The nanobody in this study covers a patch of a CheW-like domain-containing protein from Deinococcus where short strands, several loops and a helix near the C-terminus come together. Leucine, methionine and phenylalanine side chains lie there among polar residues and glycine-rich stretches of backbone.

Target sequence: MKDQQILRTRAEQLAAPPETPSSEPTQVVVVVQAGQERYALPAHQISMVRATPPLTRLPGLHPVIVGMISLQGHVLTVLDLAALLGDVPDGQAGYIVVYRDSGKQVALRVRNAEEAVDIPLHLPRPAQTRPGLSGVWKARVTLLDLEPLFAEFMRITGGDRAVL

Starting nanobody (VHH), 120 residues: QVQLVETGGGLVQAGGSLRLSCAASGNISSIYVMGWFRQAPGKQRELVAAINRNGSTGYADSVKGRFTISRDNTKGSVYLQMNSLKPEDTAVYYCAATEPGGPVGIFKYWGRGTQVTVSS

Co-folded model of the target and the binder:
């Protein structure tokens, strides 16, 4: 996909002016906007980022669940990232971020997706503890770990909670 | 541990009607969402309609007003009434269900499909 190619190209193009020595470990992230906040998603947990394809709404379920898309022969359930993090669901089409483990059959909807950047691997922990929050970059961008975030989705929508 | 079997497909002329049925067997008491998907030749599989255990429904825009999904939670059956059929509705239709006790938005079980052909 062009978004993955853009990620690789942008990382190469960002290596330019004088910089700190490269002894500090880093990781590549995609910065996204969900609700009013910015989040960093580890690129190694993502298989693609693209504009939201045609989506069929799946109403009457948990507000986190937006609907479904078909992508490359697979059916994926689309989750609203803002809602999954306890915020008001985003109301507009934007981008989807597809989880690298395709067996999970999910993608995240985000309001916007920014360029890939390198950030330090070791970041201060967030003041608030919630599933999926793993660091804070530049005081304003919360690093996510998508594994515990998807585990939270499974917890809040599974079991007796879904039976009415 | 859920098996799904679709019936009711066939050939029908444009403007006609057809009713699909899907029988679920196995651990059916905990199936929260059932739905119908379709796949036309050369196209991606798409959600047509879904219904949750409380009766709330969702439909693809292309079928709203023409198709009606319904469900018998006791039998574990789901039905798709298709009215005002168009040649564009020609596809293999698949019944699908979420995993019993699992996340309600993830369809894990699928039938083998039933062909619907709408002639002009």
């Amino acid at each position: 996909m062009k978004d993955q190619q853009i990620l690789r190209t942008r990382a190469e193009q960002l290596a330019a002016p004088p910089e700190t020595p490269s002894s500090e470990p880093t990781q590549v992230v995609v910065v996204v906007q969900a609700g009013q906040e910015r989040y960093a998603l580890p690129a190694h947990q993502i298989s693609m980022v693209r504009a939201t394809p045609p989506l069929t709404r799946l109403p009457g379920l948990h507000p986190v669940i937006v609907g479904m898309i078909s992508l490359q022969g697979h059916v994926l359930t689309v989750l609203d990232l803002a809602a999954l993090l306890g915020d008001v669901p985003d109301g507009q089409a934007g981008y989807i971020v597809v989880y690298r483990d395709s067996g999970k059959q999910v993608a995240l909807r985000v309001r916007n997706a920014e360029e890939a950047v390198d950030i330090p691997l070791h970041l201060p922990r967030p003041a608030q503890t919630r599933p999926g929050l793993s660091g804070v970059w530049k005081a304003r961008v919360t690093l996510l770990d998508l594994e515990p975030l998807f585990a939270e989705f499974m917890r809040i929508t599974g079991g007796d909670r879904a039976v009415l | 541990q859920v098996q799904l079997v679709e019936t009711g497909g066939g050939l029908v002329q444009a403007g006609g009607s057809l009713r699909l049925s899907c029988a679920a067997s196995g651990n059916i008491s905990s199936i929260y969402v059932m739905g119908w998907f379709r796949q036309a030749p050369g196209k991606q599989r798409e959600l047509v309609a879904a219904i949750n255990r409380n009766g709330s429904t969702g439909y693809a825009d292309s079928v709203k007003g023409r198709f009606t999904i319904s469900r018998d939670n006791t039998k574990g059956s789901v039905y798709l009434q298709m009215n005002s059929l168009k040649p564009e509705d020609t596809a293999v239709y698949y019944c699908a269900a979420t995993e019993p006790g699992g996340p309600v938005g993830i369809f894990k079980y699928w039938g083998r499909g039933t062909q619907v052909t709408v002639s002009s």

Residues are numbered sequentially along each chain, without an antibody numbering scheme. At the start, the binder's CDR3 reaches the target's T77, Q105 and the helix bearing F153, M154 and T157, while its framework lies against the target's T56, L58, M68 and S70. Each candidate makes one replacement in the baseline, the best design so far. All structures and outcomes here come from computation, and none has been measured in the lab.

## Candidate 1: G105P

What happens when G105P puts a rigid proline into the binder's CDR3?

Result: The replacement is predicted to be harmless, and the baseline stays. Like glycine, proline makes a backbone hydrogen bond to the target's T77. Around it, the binder's P103 gains contact with the target's T157, and V104 with T77. In exchange, V104 loses its backbone hydrogen bond with T157, and the binder's Y32 and F37 leave the target's G159 and M68. These gains and losses may roughly cancel.

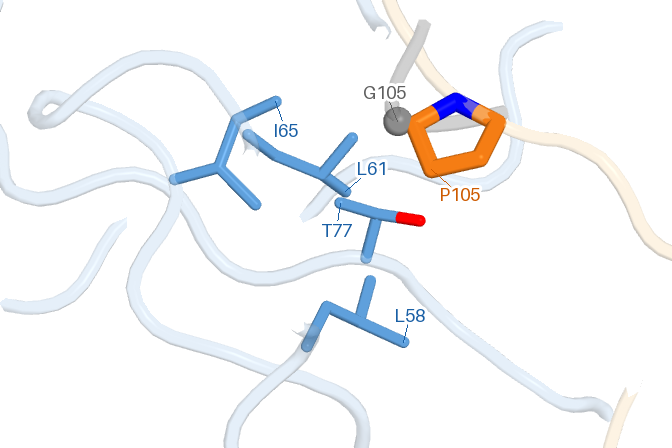
G105P beside the target's L58, L61, I65 and T77, with the old side chain in gray, the new one in orange and target residues in blue. Each close-up shows one of several predicted models, with close polar atoms joined by dashes; the text counts only contacts that most of the models share.

## Candidate 2: I106T

Can the smaller, more polar threonine of I106T stand in for a CDR3 isoleucine?

Result: Predicted affinity is lower, so isoleucine stays. I106 rests against the target's T77, Q105 and F153. Threonine may cover that surface less well, but the candidate cannot be placed reliably on the target, so its contacts cannot confirm this.

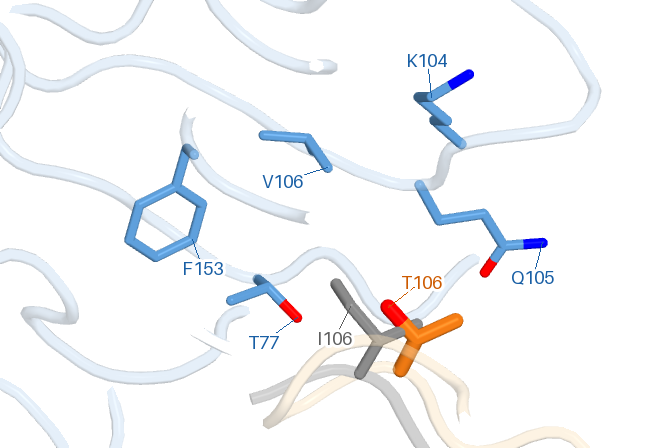
I106T with the target's T77, K104, Q105, V106 and F153.

## Candidate 3: R53G

What does R53G do by removing a long, charged side chain from CDR2?

Result: It is predicted to be harmless, though it does not displace the baseline. Neither arginine nor glycine holds a consistent contact with the target, and the only loss is between the binder's Y32 and the target's G159. The arginine appears to contribute little here.

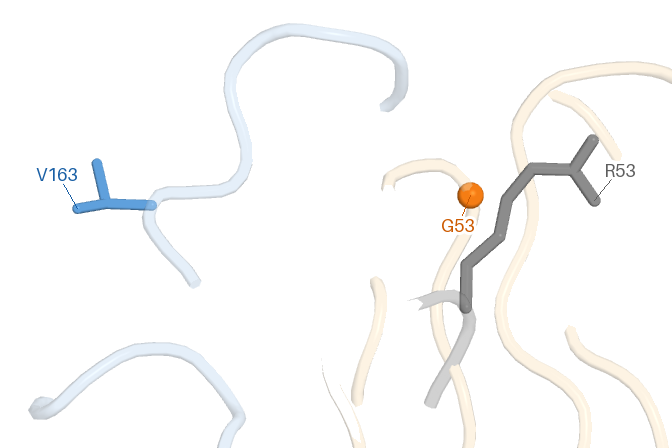
R53G with the target's V163.

## Candidate 4: P103L

How does the binder respond to P103L, which trades a CDR3 proline for a larger hydrophobic residue?

Result: The replacement is predicted to be very harmful and is dropped. P103 sits against F153 and M154 on the target's helix, whereas the leucine version finds no dependable binding position. Leucine would seem to suit such greasy neighbours, so proline probably offers something more, such as a compact fit or a fixed bend in the loop.

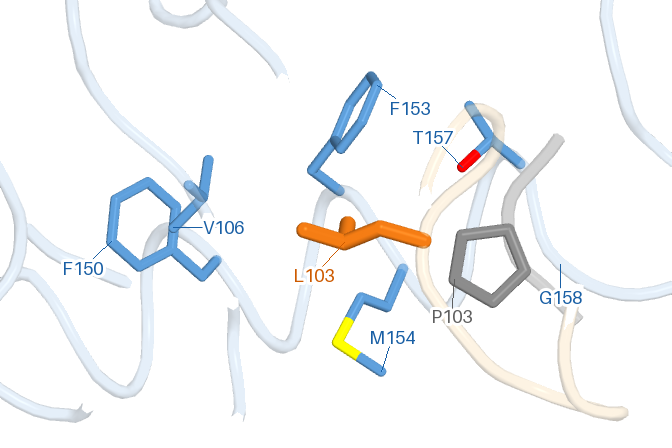
P103L with the target's V106, F150, F153, M154, T157 and G158.

## Candidate 5: F107T

What follows when F107T swaps an aromatic ring in CDR3 for a small polar group?

Result: Predicted affinity falls sharply, and phenylalanine is kept. F107 lies against the target's M68, and its backbone hydrogen-bonds to the target's Q105. With threonine, the arrangement of the complex becomes uncertain. Aromatic rings pair well with methionine, and the ring may also support the binder's own loop; threonine is probably too small for either job.

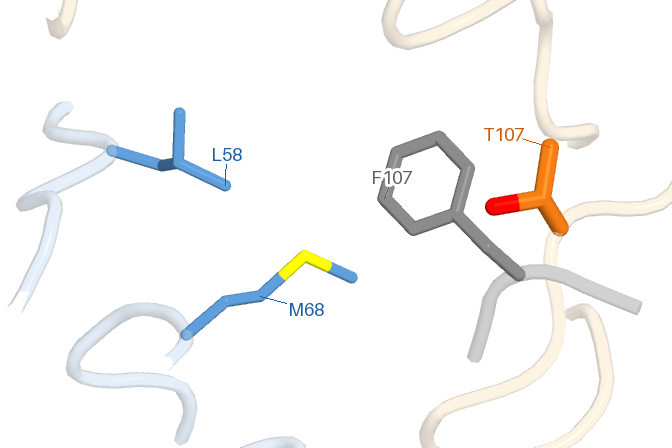
F107T with the target's L58 and M68.

## Candidate 6: Y32N

How does Y32N, a change from tyrosine to a small amide in CDR1, affect the design?

Result: Predicted affinity is about the same, and the baseline is unchanged. Tyrosine contacts the target's G159, while asparagine only grazes G158, G159, A162 and V163. Meanwhile the binder's N54 picks up contact with the target's V163 and a hydrogen bond to the backbone of L164, which may offset the loss of the ring.

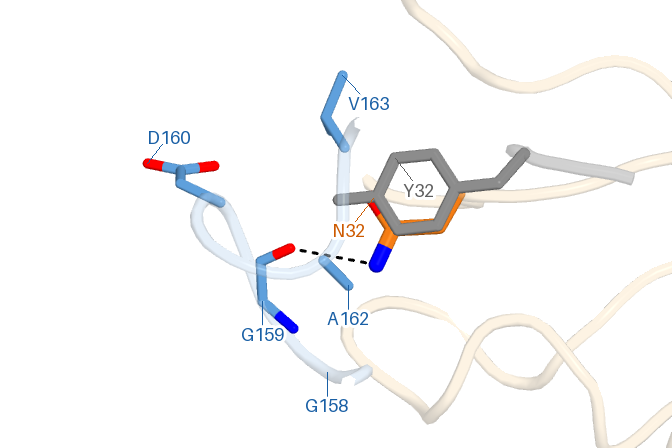
Y32N with the target's G158, G159, D160, A162 and V163.

## Candidate 7: I106E

What does a negative charge do in CDR3, introduced by I106E?

Result: The replacement is predicted to be harmless, but it is not adopted. Glutamate keeps none of isoleucine's contacts with the target's T77, Q105 and F153, and the binder shifts position. Its Q44, A60 and V104 now meet the target's L71, T56 and I65, respectively, while its Y32, F37 and P103 part from G159, M68 and F153.

The new arrangement may compensate for what is lost. Isoleucine is therefore not indispensable, and the contacts do not explain why glutamate is tolerated when threonine is not.

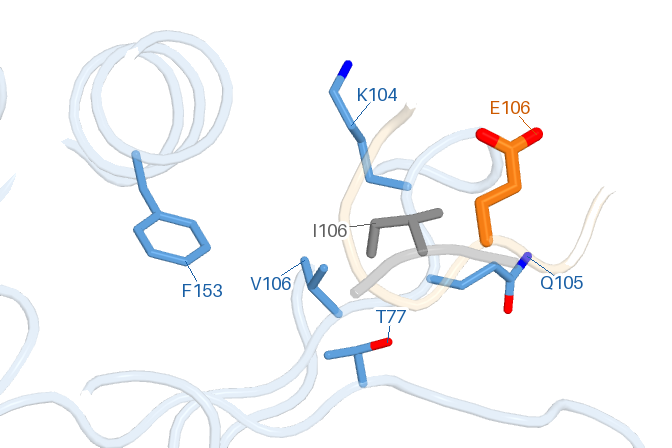
I106E with the target's T77, K104, Q105, V106 and F153.

## Candidate 8: G102A

What difference does the single methyl group added to CDR3 by G102A make?

Result: A large drop in predicted affinity rules it out. G102 only brushes the target's T157, G158 and G159, yet with alanine the binder has no reliable placement. Such light contacts do not account for the effect. Glycine can adopt backbone angles that other residues resist, and the loop may need that freedom next to P103.

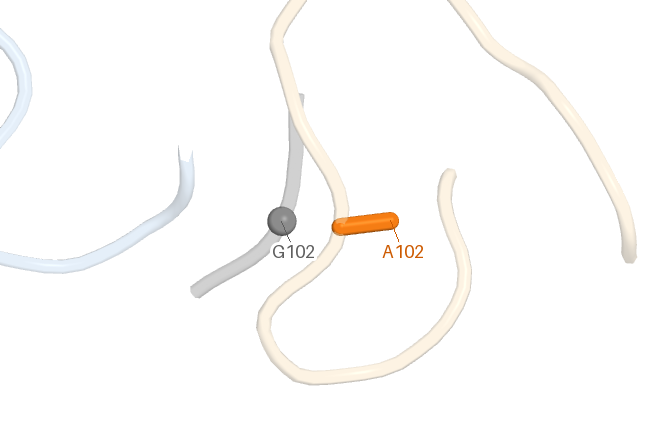
Close-up of G102A, with no target residue near enough to be drawn.

## Candidate 9: V104Q

How does V104Q fare, putting a longer, polar side chain in place of a CDR3 valine?

Result: Predicted affinity is higher, and this candidate becomes the baseline. Valine touches the target's A162 and forms a backbone-to-backbone hydrogen bond with T157. Glutamine gives up A162 but keeps that bond, lies against the target's L61 and T157, and hydrogen-bonds to the backbone of H62.

The likely advantage is reach combined with an amide tip, which lets one residue link the target's helix to its L61–H62 loop.

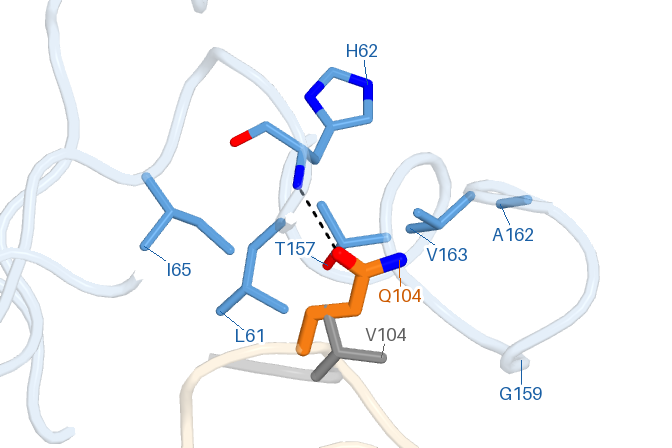
V104Q with the target's L61, H62, I65, T157, G159, A162 and V163.

## Candidate 10: Y32N

What does Y32N do in CDR1 now that the baseline carries Q104?

Result: Here it is predicted to be helpful, making V104Q/Y32N the new baseline. In this setting, tyrosine contacts the target's D160 and V163 and hydrogen-bonds to the D160 backbone. Asparagine gives these up and only skims the target's L61. The gains lie elsewhere: the backbone of the binder's Q104 adds a hydrogen bond to the target's T157, and framework residue W110 meets the target's V75.

Removing the ring may let the rest of the binder settle better. The same replacement was neutral alongside V104, so its value depends on context.

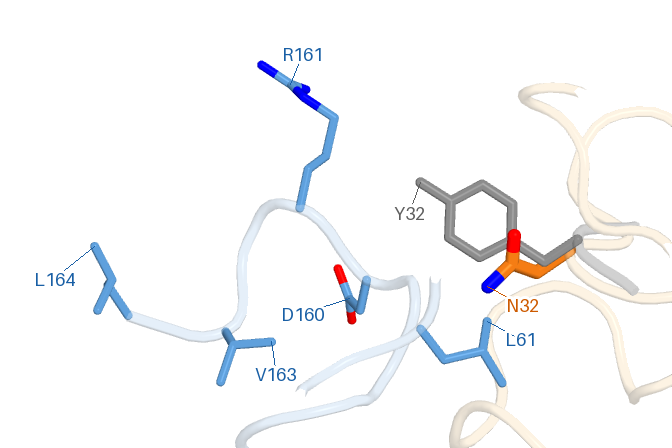
Y32N with the target's L61, D160, R161, V163 and L164.

## Candidate 11: G102R

What happens when G102R places a long, positively charged side chain in CDR3?

Result: The replacement is predicted to be very harmful, so glycine remains. Its light touch on the target's T157, G158 and G159 gives way to a complex with no well-defined arrangement. The target's nearby D160 might have seemed a partner for arginine. Since both alanine and arginine do badly, the likelier lesson is that this turn has trouble accommodating a side chain.

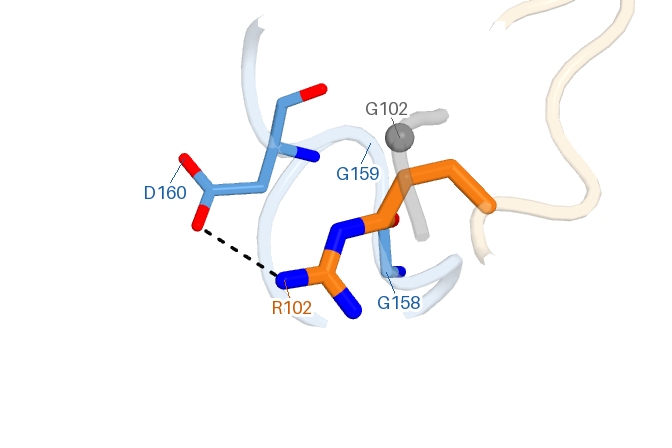
G102R with the target's G158, G159 and D160.

## Candidate 12: Y59N

What is the effect of Y59N, which exchanges a CDR2 tyrosine for asparagine?

Result: Predicted affinity goes down, and the baseline holds. Tyrosine makes only marginal contact with the target's T56, and asparagine makes no lasting contact at all. Farther away, the binder's I106 loses the target's T77. The local contacts explain little; the ring may help maintain the binder's own shape.

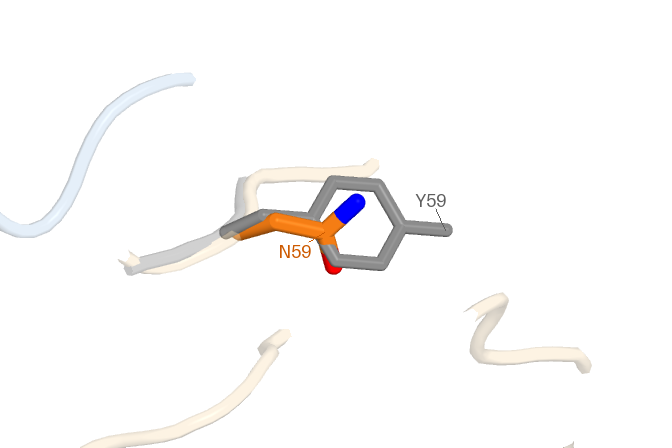
Y59N, with the old binder laid onto the new pose and no target residue near enough to be drawn.

## Candidate 13: G58N

What comes of giving a CDR2 glycine an amide side chain through G58N?

Result: This is predicted to be harmful and is not carried forward. Glycine lightly touches the target's R57 and P59, while asparagine hydrogen-bonds to the R57 backbone. The binder's N52 also gains contact with the target's L164, and Q104 bonds to the backbone of V163.

However, N52 loses its hydrogen bond to the target's G60 backbone, and the binder's L47 leaves M68. The new interactions seem to come at the expense of a better overall fit.

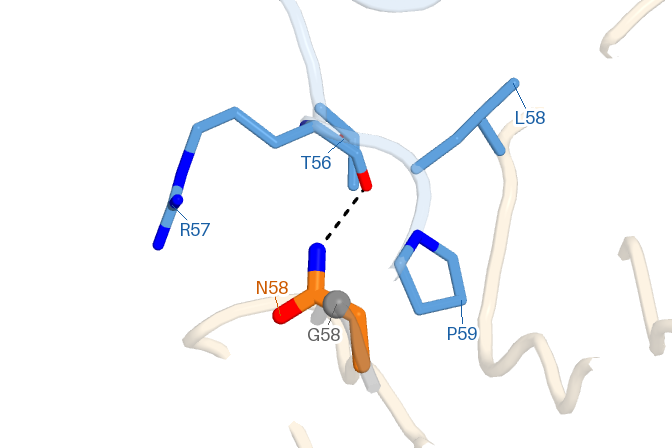
G58N with the target's T56, R57, L58 and P59.

## Candidate 14: Q104K

Does a lysine, introduced by Q104K, behave like glutamine at this CDR3 position?

Result: No, predicted affinity is much lower, and glutamine stays. Lysine hydrogen-bonds to the backbone of the target's L61, but loses glutamine's close fit against L61 and T157 and its hydrogen bonds with H62 and T157. The binder's N52 also loses a bond to the target's P59 backbone, and W110 loses V75.

Length alone is evidently not enough. Even valine keeps the backbone bond with T157, so burying a charge here may be what unsettles the loop.

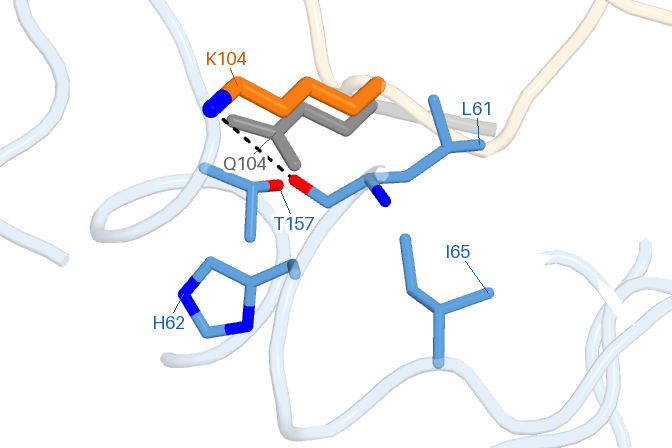
Q104K with the target's L61, H62, I65 and T157.

## Candidate 15: G105L

What does G105L achieve by adding a bulky hydrophobic side chain to CDR3?

Result: The replacement is predicted to be harmful, leaving the baseline as it is. Leucine keeps glycine's backbone hydrogen bond to the target's T77 and adds contacts with L61, I65, G67, M68 and T77. The binder's A50 and Q104 also reach the target's L58 and I65, but its L47 loses L58 and W110 loses V75.

Compact proline was tolerated here in the starting design, so leucine's bulk may be the problem, wedging the framework out of place despite the extra local contact.

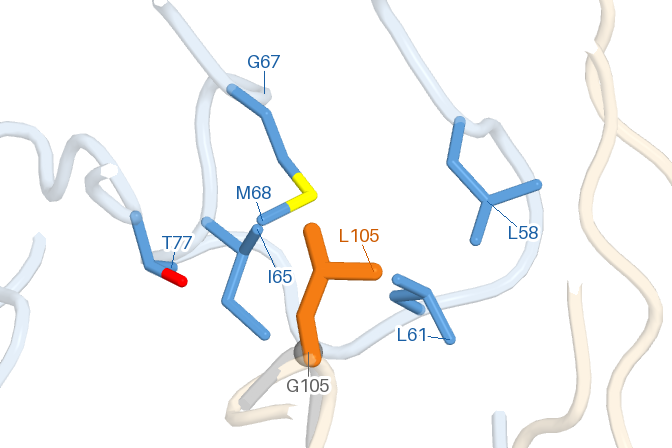
G105L with the target's L58, L61, I65, G67, M68 and T77.

## The final design

The best design is Y32N/V104Q. Its predicted affinity is far higher than that of the start, and its modelled interface is moderately confident.

Final sequence: QVQLVETGGGLVQAGGSLRLSCAASGNISSINVMGWFRQAPGKQRELVAAINRNGSTGYADSVKGRFTISRDNTKGSVYLQMNSLKPEDTAVYYCAATEPGGPQGIFKYWGRGTQVTVSS

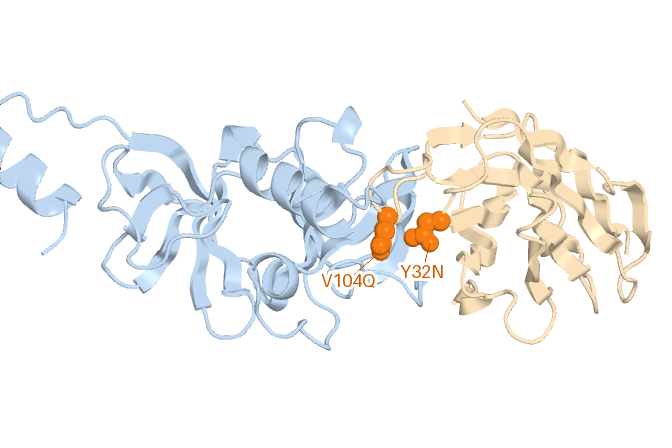
The whole final complex, with the target in pale blue, the binder in pale orange and the side chains changed by Y32N/V104Q as orange spheres.

## What this target wants

The predictions favor a precisely shaped CDR3. That means glycine at binder position 102, proline at 103 against the target's F153 and M154, and a neutral glutamine at 104 joining the target's L61 and H62 to T157. Position 105 does best staying compact, with its backbone bonded to the target's T77, and 107 favors an aromatic ring against the target's M68. Isoleucine at 106 fits the target's T77 and F153, although glutamate is tolerated with a shifted binder.

Outside CDR3, the predictions favor asparagine at 32 when Q104 is present, along with the original G58 and Y59, while the arginine at 53 appears dispensable. The binder's F37, L47 and W110 provide hydrophobic cover for the target's L58, M68 and V75, and N52 bonds to the target's backbone at P59 and G60, though these positions were never varied.

The replacements to avoid, on these predictions, are added side chains at 102, leucine at 103 or 105, lysine at 104, threonine at 106 or 107, and asparagine at 58 or 59. Extra local contacts are favored only when the rest of the interface stays seated.